Side-chain substitutions in a nanobody directed at an HxlR-type helix-turn-helix protein

A surface that mixes hydrocarbon with charge poses a chemical problem: a binder must cover the nonpolar groups while leaving the polar ones a partner or access to water. The site studied here, on an HTH hxlR-type domain-containing protein from Actinomycetes, combined helical leucines and methionines with acidic and basic residues and an adjoining stretch of β-strand. All structures and binding effects described below were inferred by computation, and none was observed experimentally.

The target sequence, possibly one domain of the protein, was: MSEKMLTQTLRALERDGLVRRTIHPEIPPRVEYELTELGVTLRGPLLALTDWSMRHMNEVLEARAAYDQGKEAAHESAS

The starting nanobody was: QVQLQESGGGLVQAGGSLRLSCAASGSLSSLYQVGWYRQAPGKLRELVAAITNGGIIQYADSVKGRFTISRDNAKNTVYLQMNSLKAEDTAVYYCNAIQFTPRKITFYWGQGTQVTVSS

Folding the sequences together gives this model.
């Protein structure tokens, strides 16, 4: 959750031009997200969200599983 | 730059114990979070345990009460003590770190260490 969730958020910010992503071809690879001038204003919120996710990861994972189950049930009903 | 080196994997009988080590080549205190992930054959990589520089610790439900993560800043090493091992714990275990600097967020991975639990 924390690593995966943070990575997904950073990839969305890359699409929005708020970070630039670099993969250094080391073994193993090092992935680096550099914040733009505007992106730097998001560093604090990103850290806070990551910290919050660490404290509540099990609760979030349970909620996501329930959502995914409901989405599958709704899809089957509509067919 | 930080490099992560795992050690301590191996073959162990069910019910036994292993301790994994993740040595960081830079200052461990500069990393926001260090964690252990594992991947069994045919499965997705999953979080096992993580510890932040602020002391927040998280465990996967499947390992709570059996595994303990700790850090030793003097040795720049994070440990995963694995007790009461089960066959289901068989996997490659990876060390991972997340670093926040003023302008960069960087992810580091180790190469992995195999843990095999036999009956």
């Amino acid at each position: 959750m924390s690593e995966k969730m943070l990575t997904q958020t950073l990839r969305a910010l890359e699409r929005d031009g708020l970070v630039r992503r670099t993969i250094h071809p080391e073994i193993p690879p090092r992935v680096e997200y550099e914040l733009t001038e505007l992106g730097v204003t998001l560093r604090g919120p990103l850290l806070a969200l990551t910290d919050w996710s660490m404290r509540h990861m099990n609760e979030v994972l349970e909620a996501r599983a329930a959502y995914d189950q409901g989405k599958e049930a709704a899809h089957e009903s509509a067919s | 730059q930080v490099q992560l080196q795992e050690s301590g994997g191996g073959l162990v009988q069910a019910g036994g114990s292993l301790r994994l080590s993740c040595a960081a080549s830079g200052s461990l205190s500069s990393l926001y979070q260090v964690g252990w992930y594992r991947q069994a054959p045919g499965k997705l990589r999953e979080l096992v345990a993580a510890i932040t520089n602020g002391g927040i610790i998280q465990y996967a439900d499947s390992v709570k009460g059996r595994f303990t993560i700790s850090r030793d800043n003097a040795k720049n090493t994070v440990y995963l003590q694995m007790n009461s091992l089960k066959a289901e714990d068989t996997a490659v275990y990876y060390c991972n770190a997340i670093q926040f600097t003023p302008r960069k967020i960087t992810f580091y991975w180790g190469q992995g260490t195999q843990v095999t639990v036999s009956s």

Numbering runs sequentially along each chain and follows no antibody scheme. In the starting model, the binder's third complementarity-determining region (CDR3) paired with the target's strand, while CDR1 and CDR2 lay against helical residues. Every substitution was made in the binder, and each variant was compared with the template, the best design up to that point.

Trial 1. Tyr32 in CDR1 was changed to Lys. The tyrosine had rested on the target's Leu47 and Thr50 and hydrogen-bonded to Asp51. The substitution was predicted to diminish binding greatly, and no reliable complex was obtained. Although lysine could in principle pair with the aspartate, that may not have compensated for the lost ring in this template.

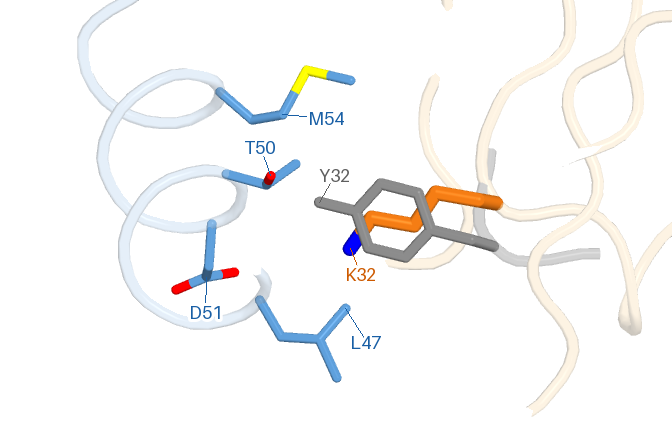
Tyr32 to Lys beside target Leu47, Thr50, Asp51 and Met54, with the old side chain gray, the new one orange and target residues blue. These views use one predicted model apiece and draw its polar contacts as dashes; the text counts only contacts that most of the models share.

Trial 2. Two CDR3 substitutions were combined, Phe107 to Gly and Tyr108 to Trp. Phe107 had contacted the target's Glu3, Leu6, Leu10 and Tyr33 and paired its backbone with Val31, while Tyr108 lay against Arg30. The variant came out far behind in the prediction, with its placement uncertain. Glycine's flexibility could have loosened the strand pairing, although the bulkier tryptophan may also have contributed.

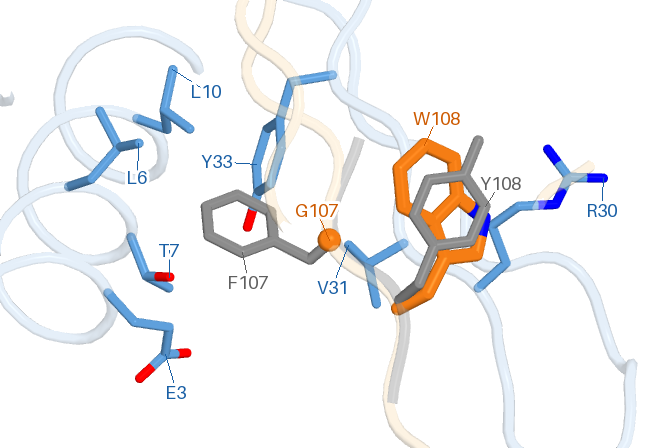
Phe107 to Gly and Tyr108 to Trp, laid onto the earlier design's pose, near target Leu6, Leu10, Arg30, Val31 and Tyr33.

Trial 3. Thr106, which sat against the target's Arg30 and Glu32 from within CDR3, was changed to Gln. The calculation strongly disfavored it. Glutamine hydrogen-bonded to Arg30 and still touched Glu32, but binder Phe100 lost contact with target Arg43, as did binder Arg103 with target Val40. The new bond apparently did not repay a disturbance elsewhere in the loop.

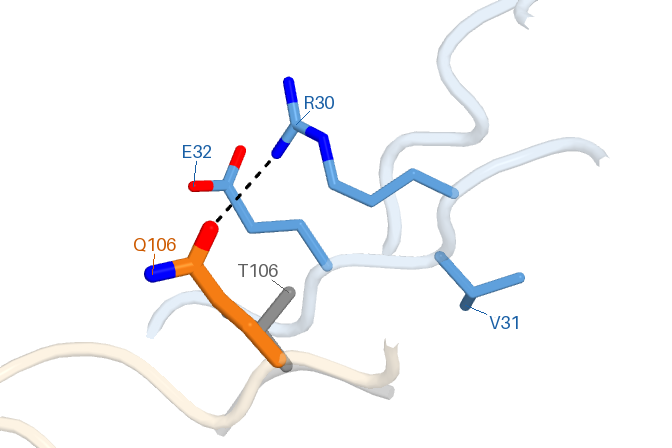
Thr106 to Gln with target Arg30, Val31 and Glu32.

Trial 4. The same position, facing target Arg30 and Glu32, was next changed from Thr106 to Ser. This variant scored below the template. Serine only grazed the target's Val31 and Glu32. Both replacements lacked threonine's β-branch, which suggested that its compact packing and preference for an extended backbone mattered here.

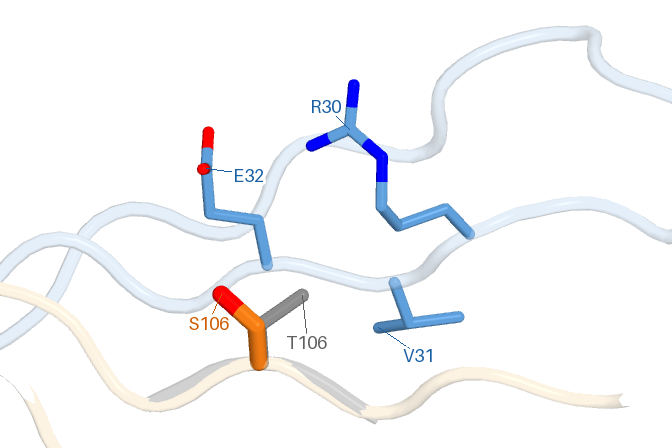
Thr106 to Ser with target Arg30, Val31 and Glu32.

Trial 5. Pro102 to Asp was paired with Arg103 to His in CDR3. The proline had lain at the fringe of target Leu35, Val40 and Arg43, whereas the arginine hydrogen-bonded to the Leu35 backbone and leaned on Val40. The pair was expected to hurt binding severely, and the model settled on no dependable arrangement. Histidine lacks arginine's reach and removing proline frees the backbone, so either could have been responsible.

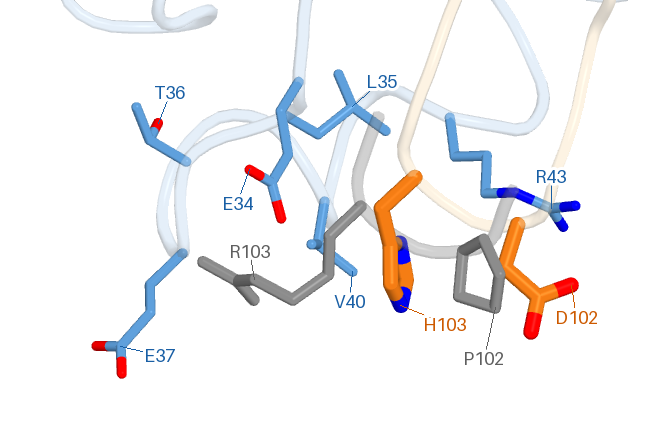
Arg103 to His and Pro102 to Asp near target Leu35, Glu37, Val40 and Arg43.

Trial 6. This CDR3 variant carried Ile98 to His and Arg103 to Leu. Ile98 had touched the target's Glu3 and Leu6, and Arg103 its Leu35 and Val40. It scored far below the template and could not be docked with confidence. Possible causes were a polar ring beside Leu6 and the loss of arginine's hydrogen-bonding side chain.

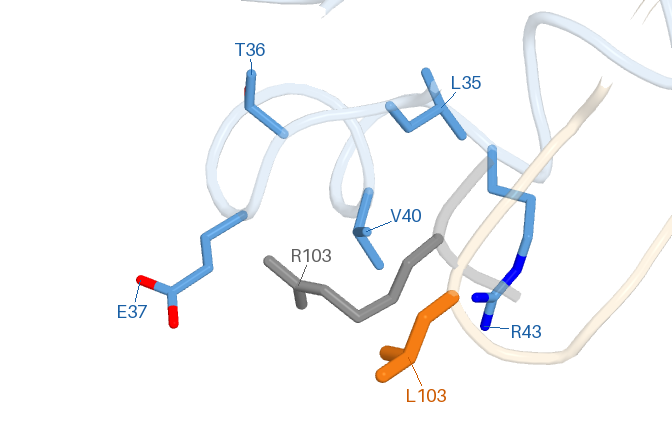
Arg103 to Leu near target Leu35, Glu37, Val40 and Arg43.

Trial 7. Gln58 to Ser in CDR2 accompanied Pro102 to Glu in CDR3. The glutamine had contacted target Met57 and hydrogen-bonded to Asn58, while the proline made only marginal contacts. Together they were predicted to boost binding, and the variant became the template. Ser58 stayed against Met57 and hydrogen-bonded to the backbone of target Met54, while Glu102 remained peripheral. The new bond may have helped, but neither substitution was isolated, and the gain came despite binder Asp61 approaching the like-charged target Glu62.

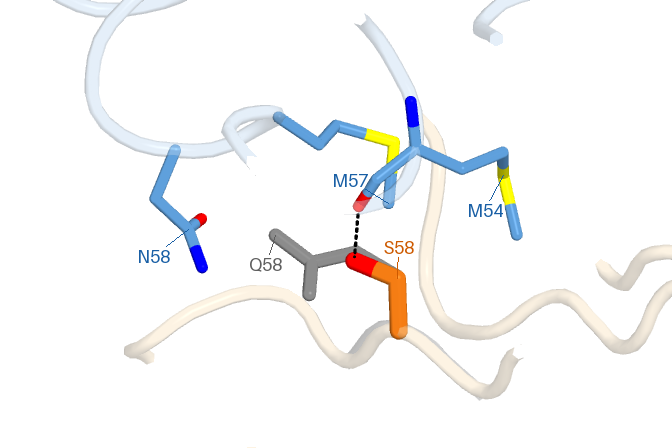
Gln58 to Ser with target Met54, Met57 and Asn58.

Trial 8. Ile51 to Pro in CDR2 was combined with Ile105 to Phe in CDR3. Ile51 had scarcely reached target Met54, while Ile105 packed against Leu10 and paired its backbone with Tyr33. The combination was heavily disfavored by the calculation, which found no convincing complex. Proline may have distorted the binder's own strand, or the phenyl ring may have crowded the space beside Leu10.

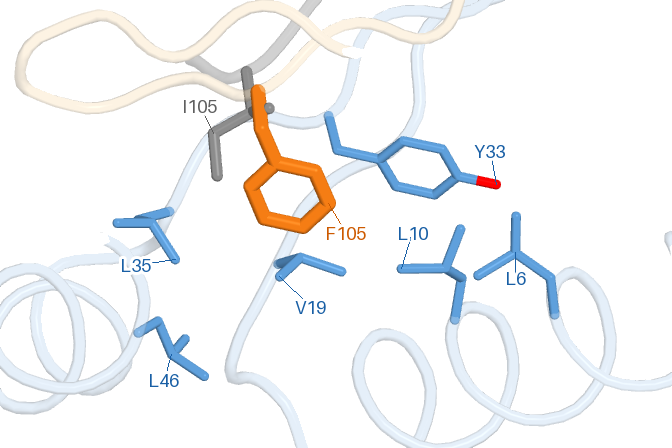
Ile105 to Phe among target Leu6, Leu10, Tyr33, Leu35 and Leu46.

Trial 9. The substitutions were Ile56 to Arg in CDR2 and Tyr108 to Gln in CDR3. Ile56 had covered parts of target Asp51, Met54 and Arg55, and Tyr108 had rested on Arg30. A large loss of binding was predicted, with no trustworthy geometry. Arginine may have been repelled by Arg55, though both changes also replaced packing surface with polar groups.

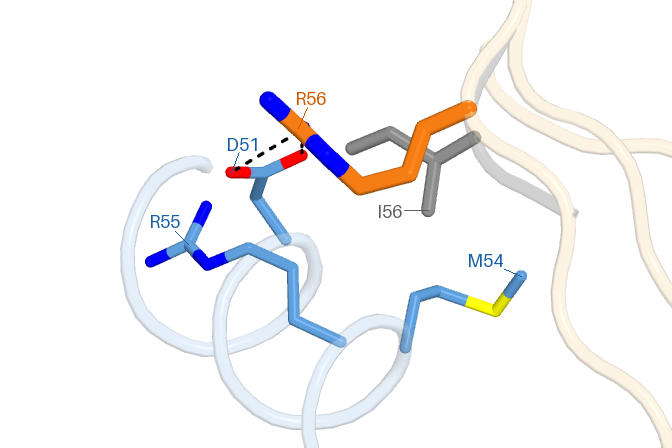
Ile56 to Arg with target Asp51, Met54 and Arg55.

Trial 10. Within CDR3, Glu102 to Met was joined by Ile105 to Trp. The glutamate had only brushed target Leu35 and Arg43, while the isoleucine met Leu10 and Tyr33. The design fell far behind in the prediction and had no well-defined position on the target. A second aromatic at 105 hinted at limited room, but again the accompanying change prevented attribution.

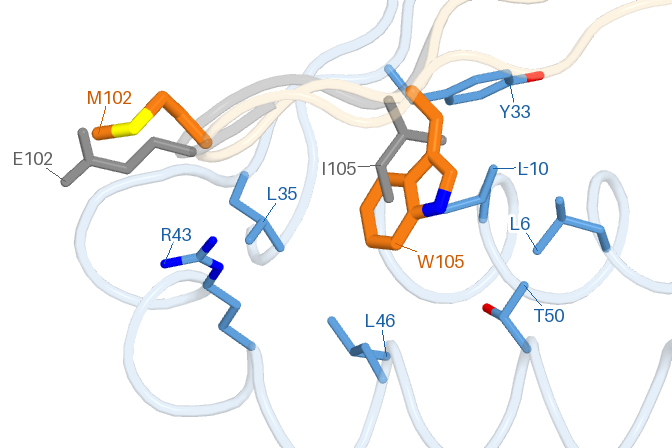
Ile105 to Trp and Glu102 to Met near target Leu10, Tyr33, Leu35, Arg43 and Leu46.

Trial 11. Phe107 in CDR3, whose ring touched target Glu3, Leu6, Leu10 and Tyr33, was changed to Ile. The calculation favored the substitution, and it was carried forward. Isoleucine kept the backbone pairing with target Val31 but gave up the ring's broad packing, while binder Tyr32 gained a hydrogen bond to target Thr50 and the Asp61 approach to target Glu62 disappeared. The contacts did not clearly explain the gain; a β-branched residue may have suited the strand better.

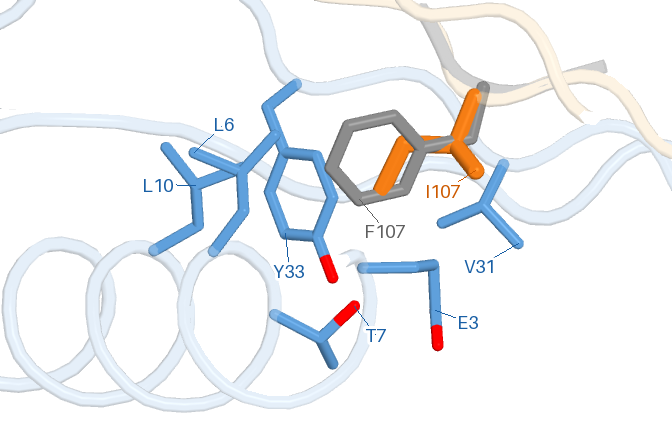
Phe107 to Ile with target Glu3, Leu6, Leu10, Val31 and Tyr33.

Trial 12. Tyr32 to Lys in CDR1 was tried together with Tyr108 to Leu in CDR3. Tyr32 had packed against target Leu47 and Thr50 and hydrogen-bonded to Thr50 and Asp51, while Tyr108 touched Arg30. The variant came out ahead in the prediction and became the template. Lys32 retained the packing and formed a salt bridge with Asp51, and Leu108 remained on Arg30. Because the same lysine had fared badly in trial 1, its effect probably depended on the other substitutions present, and the salt bridge could not take sole credit.

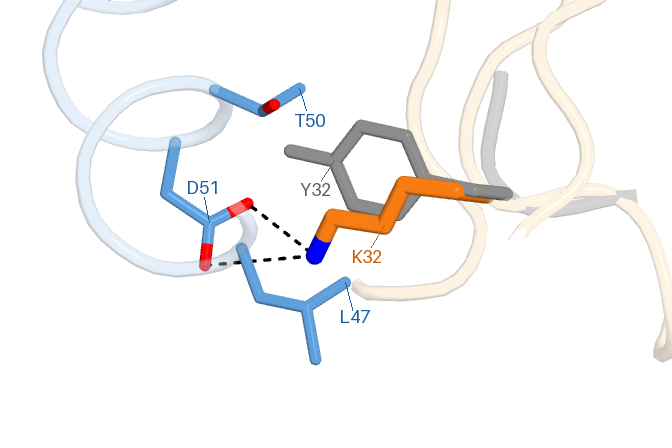
Tyr32 to Lys with target Leu47, Thr50 and Asp51.

Trial 13. Asn96 to Asp and Phe100 to Tyr were introduced into CDR3. Asn96 had been just within reach of target Glu3, and Phe100 lay on Leu46 and Leu47. The pair was predicted to diminish binding sharply, leaving the complex unresolved. An acid near Glu3 and a hydroxyl among leucines were both plausible liabilities.

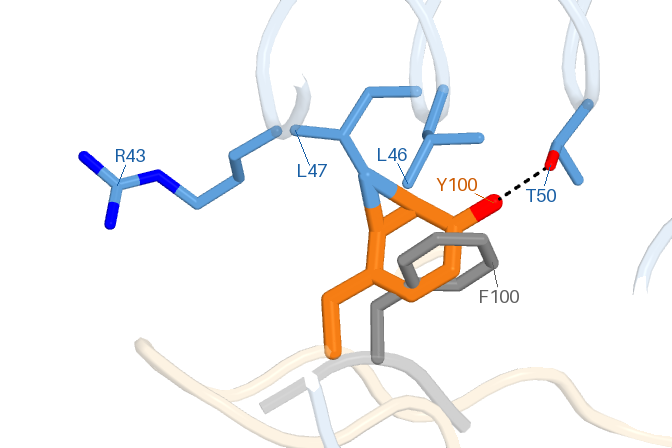
Phe100 to Tyr near target Arg43, Leu46, Leu47 and Thr50.

Trial 14. Ser58 in CDR2, then in contact with target Met54 and Met57, was changed to Tyr. The variant scored about level with the template, which was retained. Tyrosine touched both methionines and hydrogen-bonded to target Asn58, but binder Tyr59 lost its backbone bond to that residue. One hydrogen bond seemed to have been traded for another at a position tolerant of size.

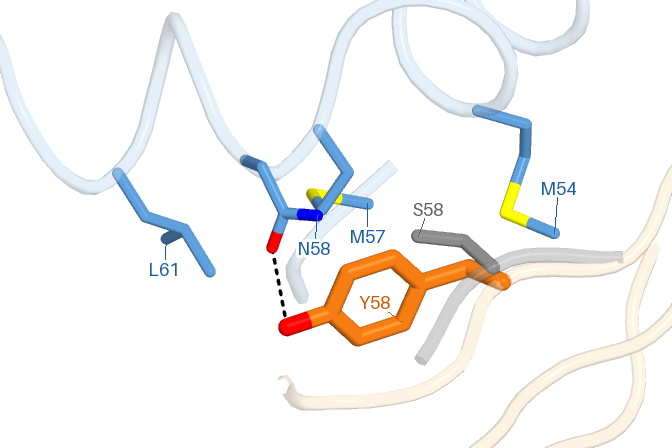
Ser58 to Tyr with target Met54, Met57, Asn58 and Leu61.

Trial 15. Phe100 to Tyr was examined alone, altering the CDR3 ring that lay on target Leu46 and Leu47. The calculation strongly disfavored it and yielded no credible binding mode. The added hydroxyl was thus sufficient for a loss like that in trial 13, probably because this nonpolar patch offered it neither room nor a partner.

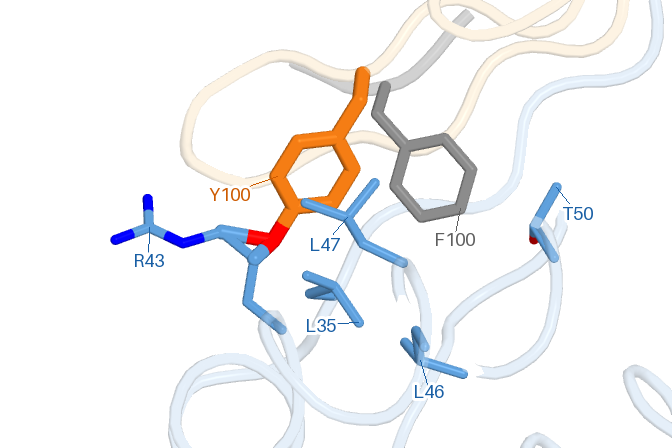
Phe100 to Tyr near target Leu35, Arg43, Leu46, Leu47 and Thr50.

Trial 16. Asn96 to Thr was combined with Phe100 to Asn, replacing a faint contact with target Glu3 and the ring on Leu46 and Leu47. These CDR3 changes were expected to hurt binding greatly, and the binder's placement was uncertain. A small amide would cover leucines poorly, consistent with a need for nonpolar character at 100, although Thr96 was not tested separately.

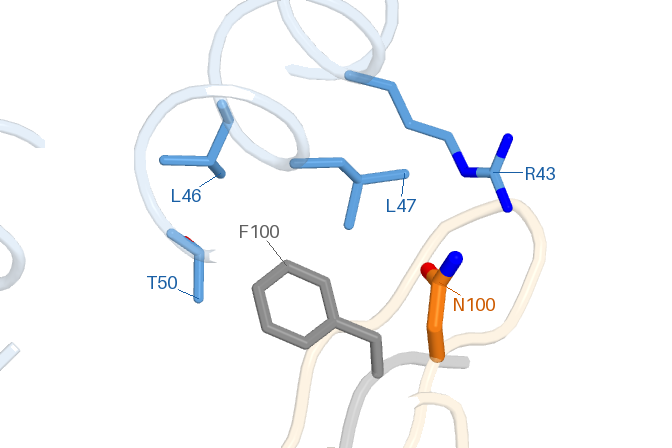
Phe100 to Asn near target Arg43, Leu46, Leu47 and Thr50.

Trial 17. Lys32 to Tyr and Ile107 to Phe restored two starting residues. Lys32 had contacted target Leu47 and Thr50 and formed the Asp51 salt bridge, while Ile107 touched Leu6 and paired with Val31. The variant scored far below the template. Tyr32 hydrogen-bonded to Asp51 and Phe107 recovered its broad packing, but binder Gln33 lost its contacts with target Met1, and binder Tyr37 its hydrogen bond to target Glu3. The larger ring may have displaced the target's N-terminal segment, with the lost charge pair possibly adding to the cost.

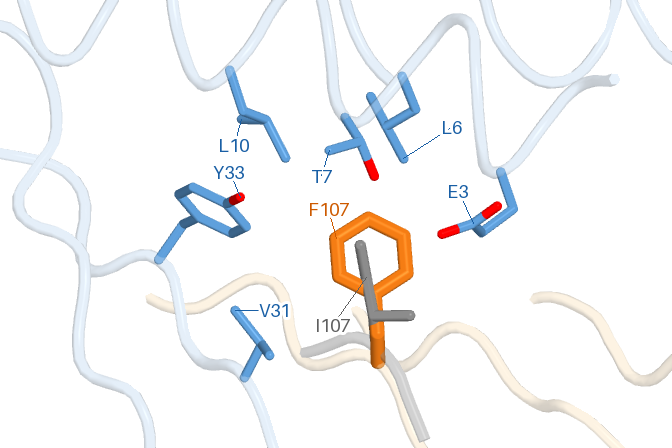
Ile107 to Phe with target Glu3, Leu6, Leu10, Val31 and Tyr33.

Trial 18. Arg103 to Ser was paired with Ile105 to Leu in CDR3. Arg103 had formed a salt bridge with target Glu37, touched Val40 and paired with the Leu35 backbone, while Ile105 met Leu10 and Tyr33. Binding was predicted to diminish greatly, and no reliable structure emerged. Serine could not span the distance to Glu37 and leucine lacks isoleucine's β-branch, so either might have weakened this strand.

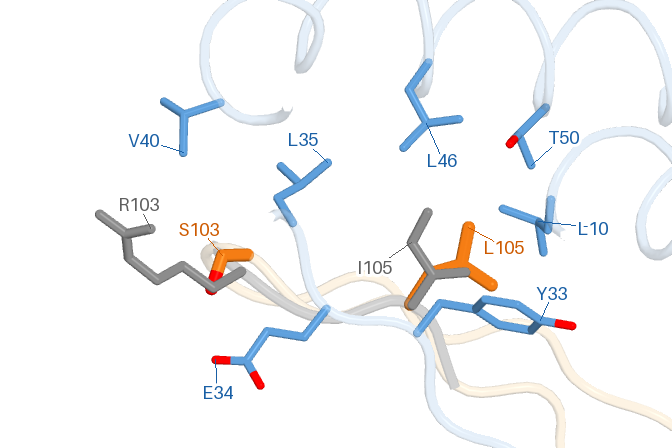
Ile105 to Leu and Arg103 to Ser near target Leu10, Tyr33, Leu35 and Val40.

The best design overall was that of trial 12, carrying Tyr32 to Lys, Gln58 to Ser, Pro102 to Glu, Phe107 to Ile and Tyr108 to Leu. It came out far ahead of the starting nanobody in the prediction, with a confidently modelled interface.

Its sequence was: QVQLQESGGGLVQAGGSLRLSCAASGSLSSLKQVGWYRQAPGKLRELVAAITNGGIISYADSVKGRFTISRDNAKNTVYLQMNSLKAEDTAVYYCNAIQFTERKITILWGQGTQVTVSS

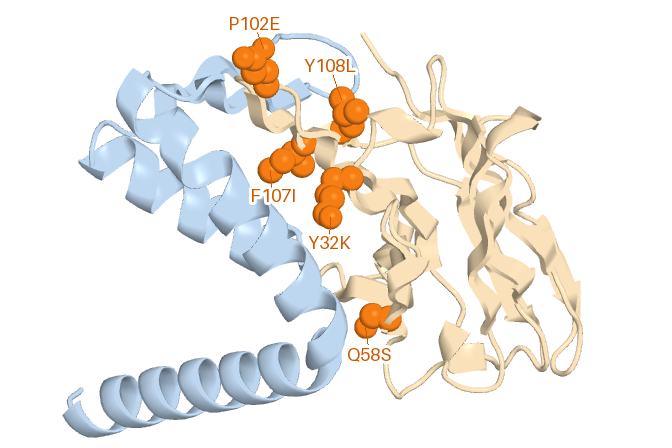
The whole final complex, with the target pale blue, the binder pale orange and side chains that differ from the start as orange spheres.

Taken together, the predictions favored a binder whose residues 103, 105 and 107 paired their backbones with target Leu35, Tyr33 and Val31. Along this strand they preferred β-branched side chains: Thr106 against target Arg30 and Glu32, Ile107 beside Leu6 and, less certainly, Ile105 against Leu10. Target Leu46 and Leu47 were best served by the nonpolar ring of Phe100, while binder Ile56 covered target Met54 and position 58 accepted serine or tyrosine.

The favored design also met target acids with long basic side chains, placing Lys104 at Glu32, Arg103 at Glu37 and Lys32 at Asp51. Lys104 was never varied, and Lys32 was favored only alongside the other retained substitutions. The calculations argued against a polar group at 100, against glutamine or serine at 106, and against choosing a large ring at 107 merely for its extra contacts. Replacing Arg103 or Ile105 was always disfavored, although this evidence came only from paired substitutions.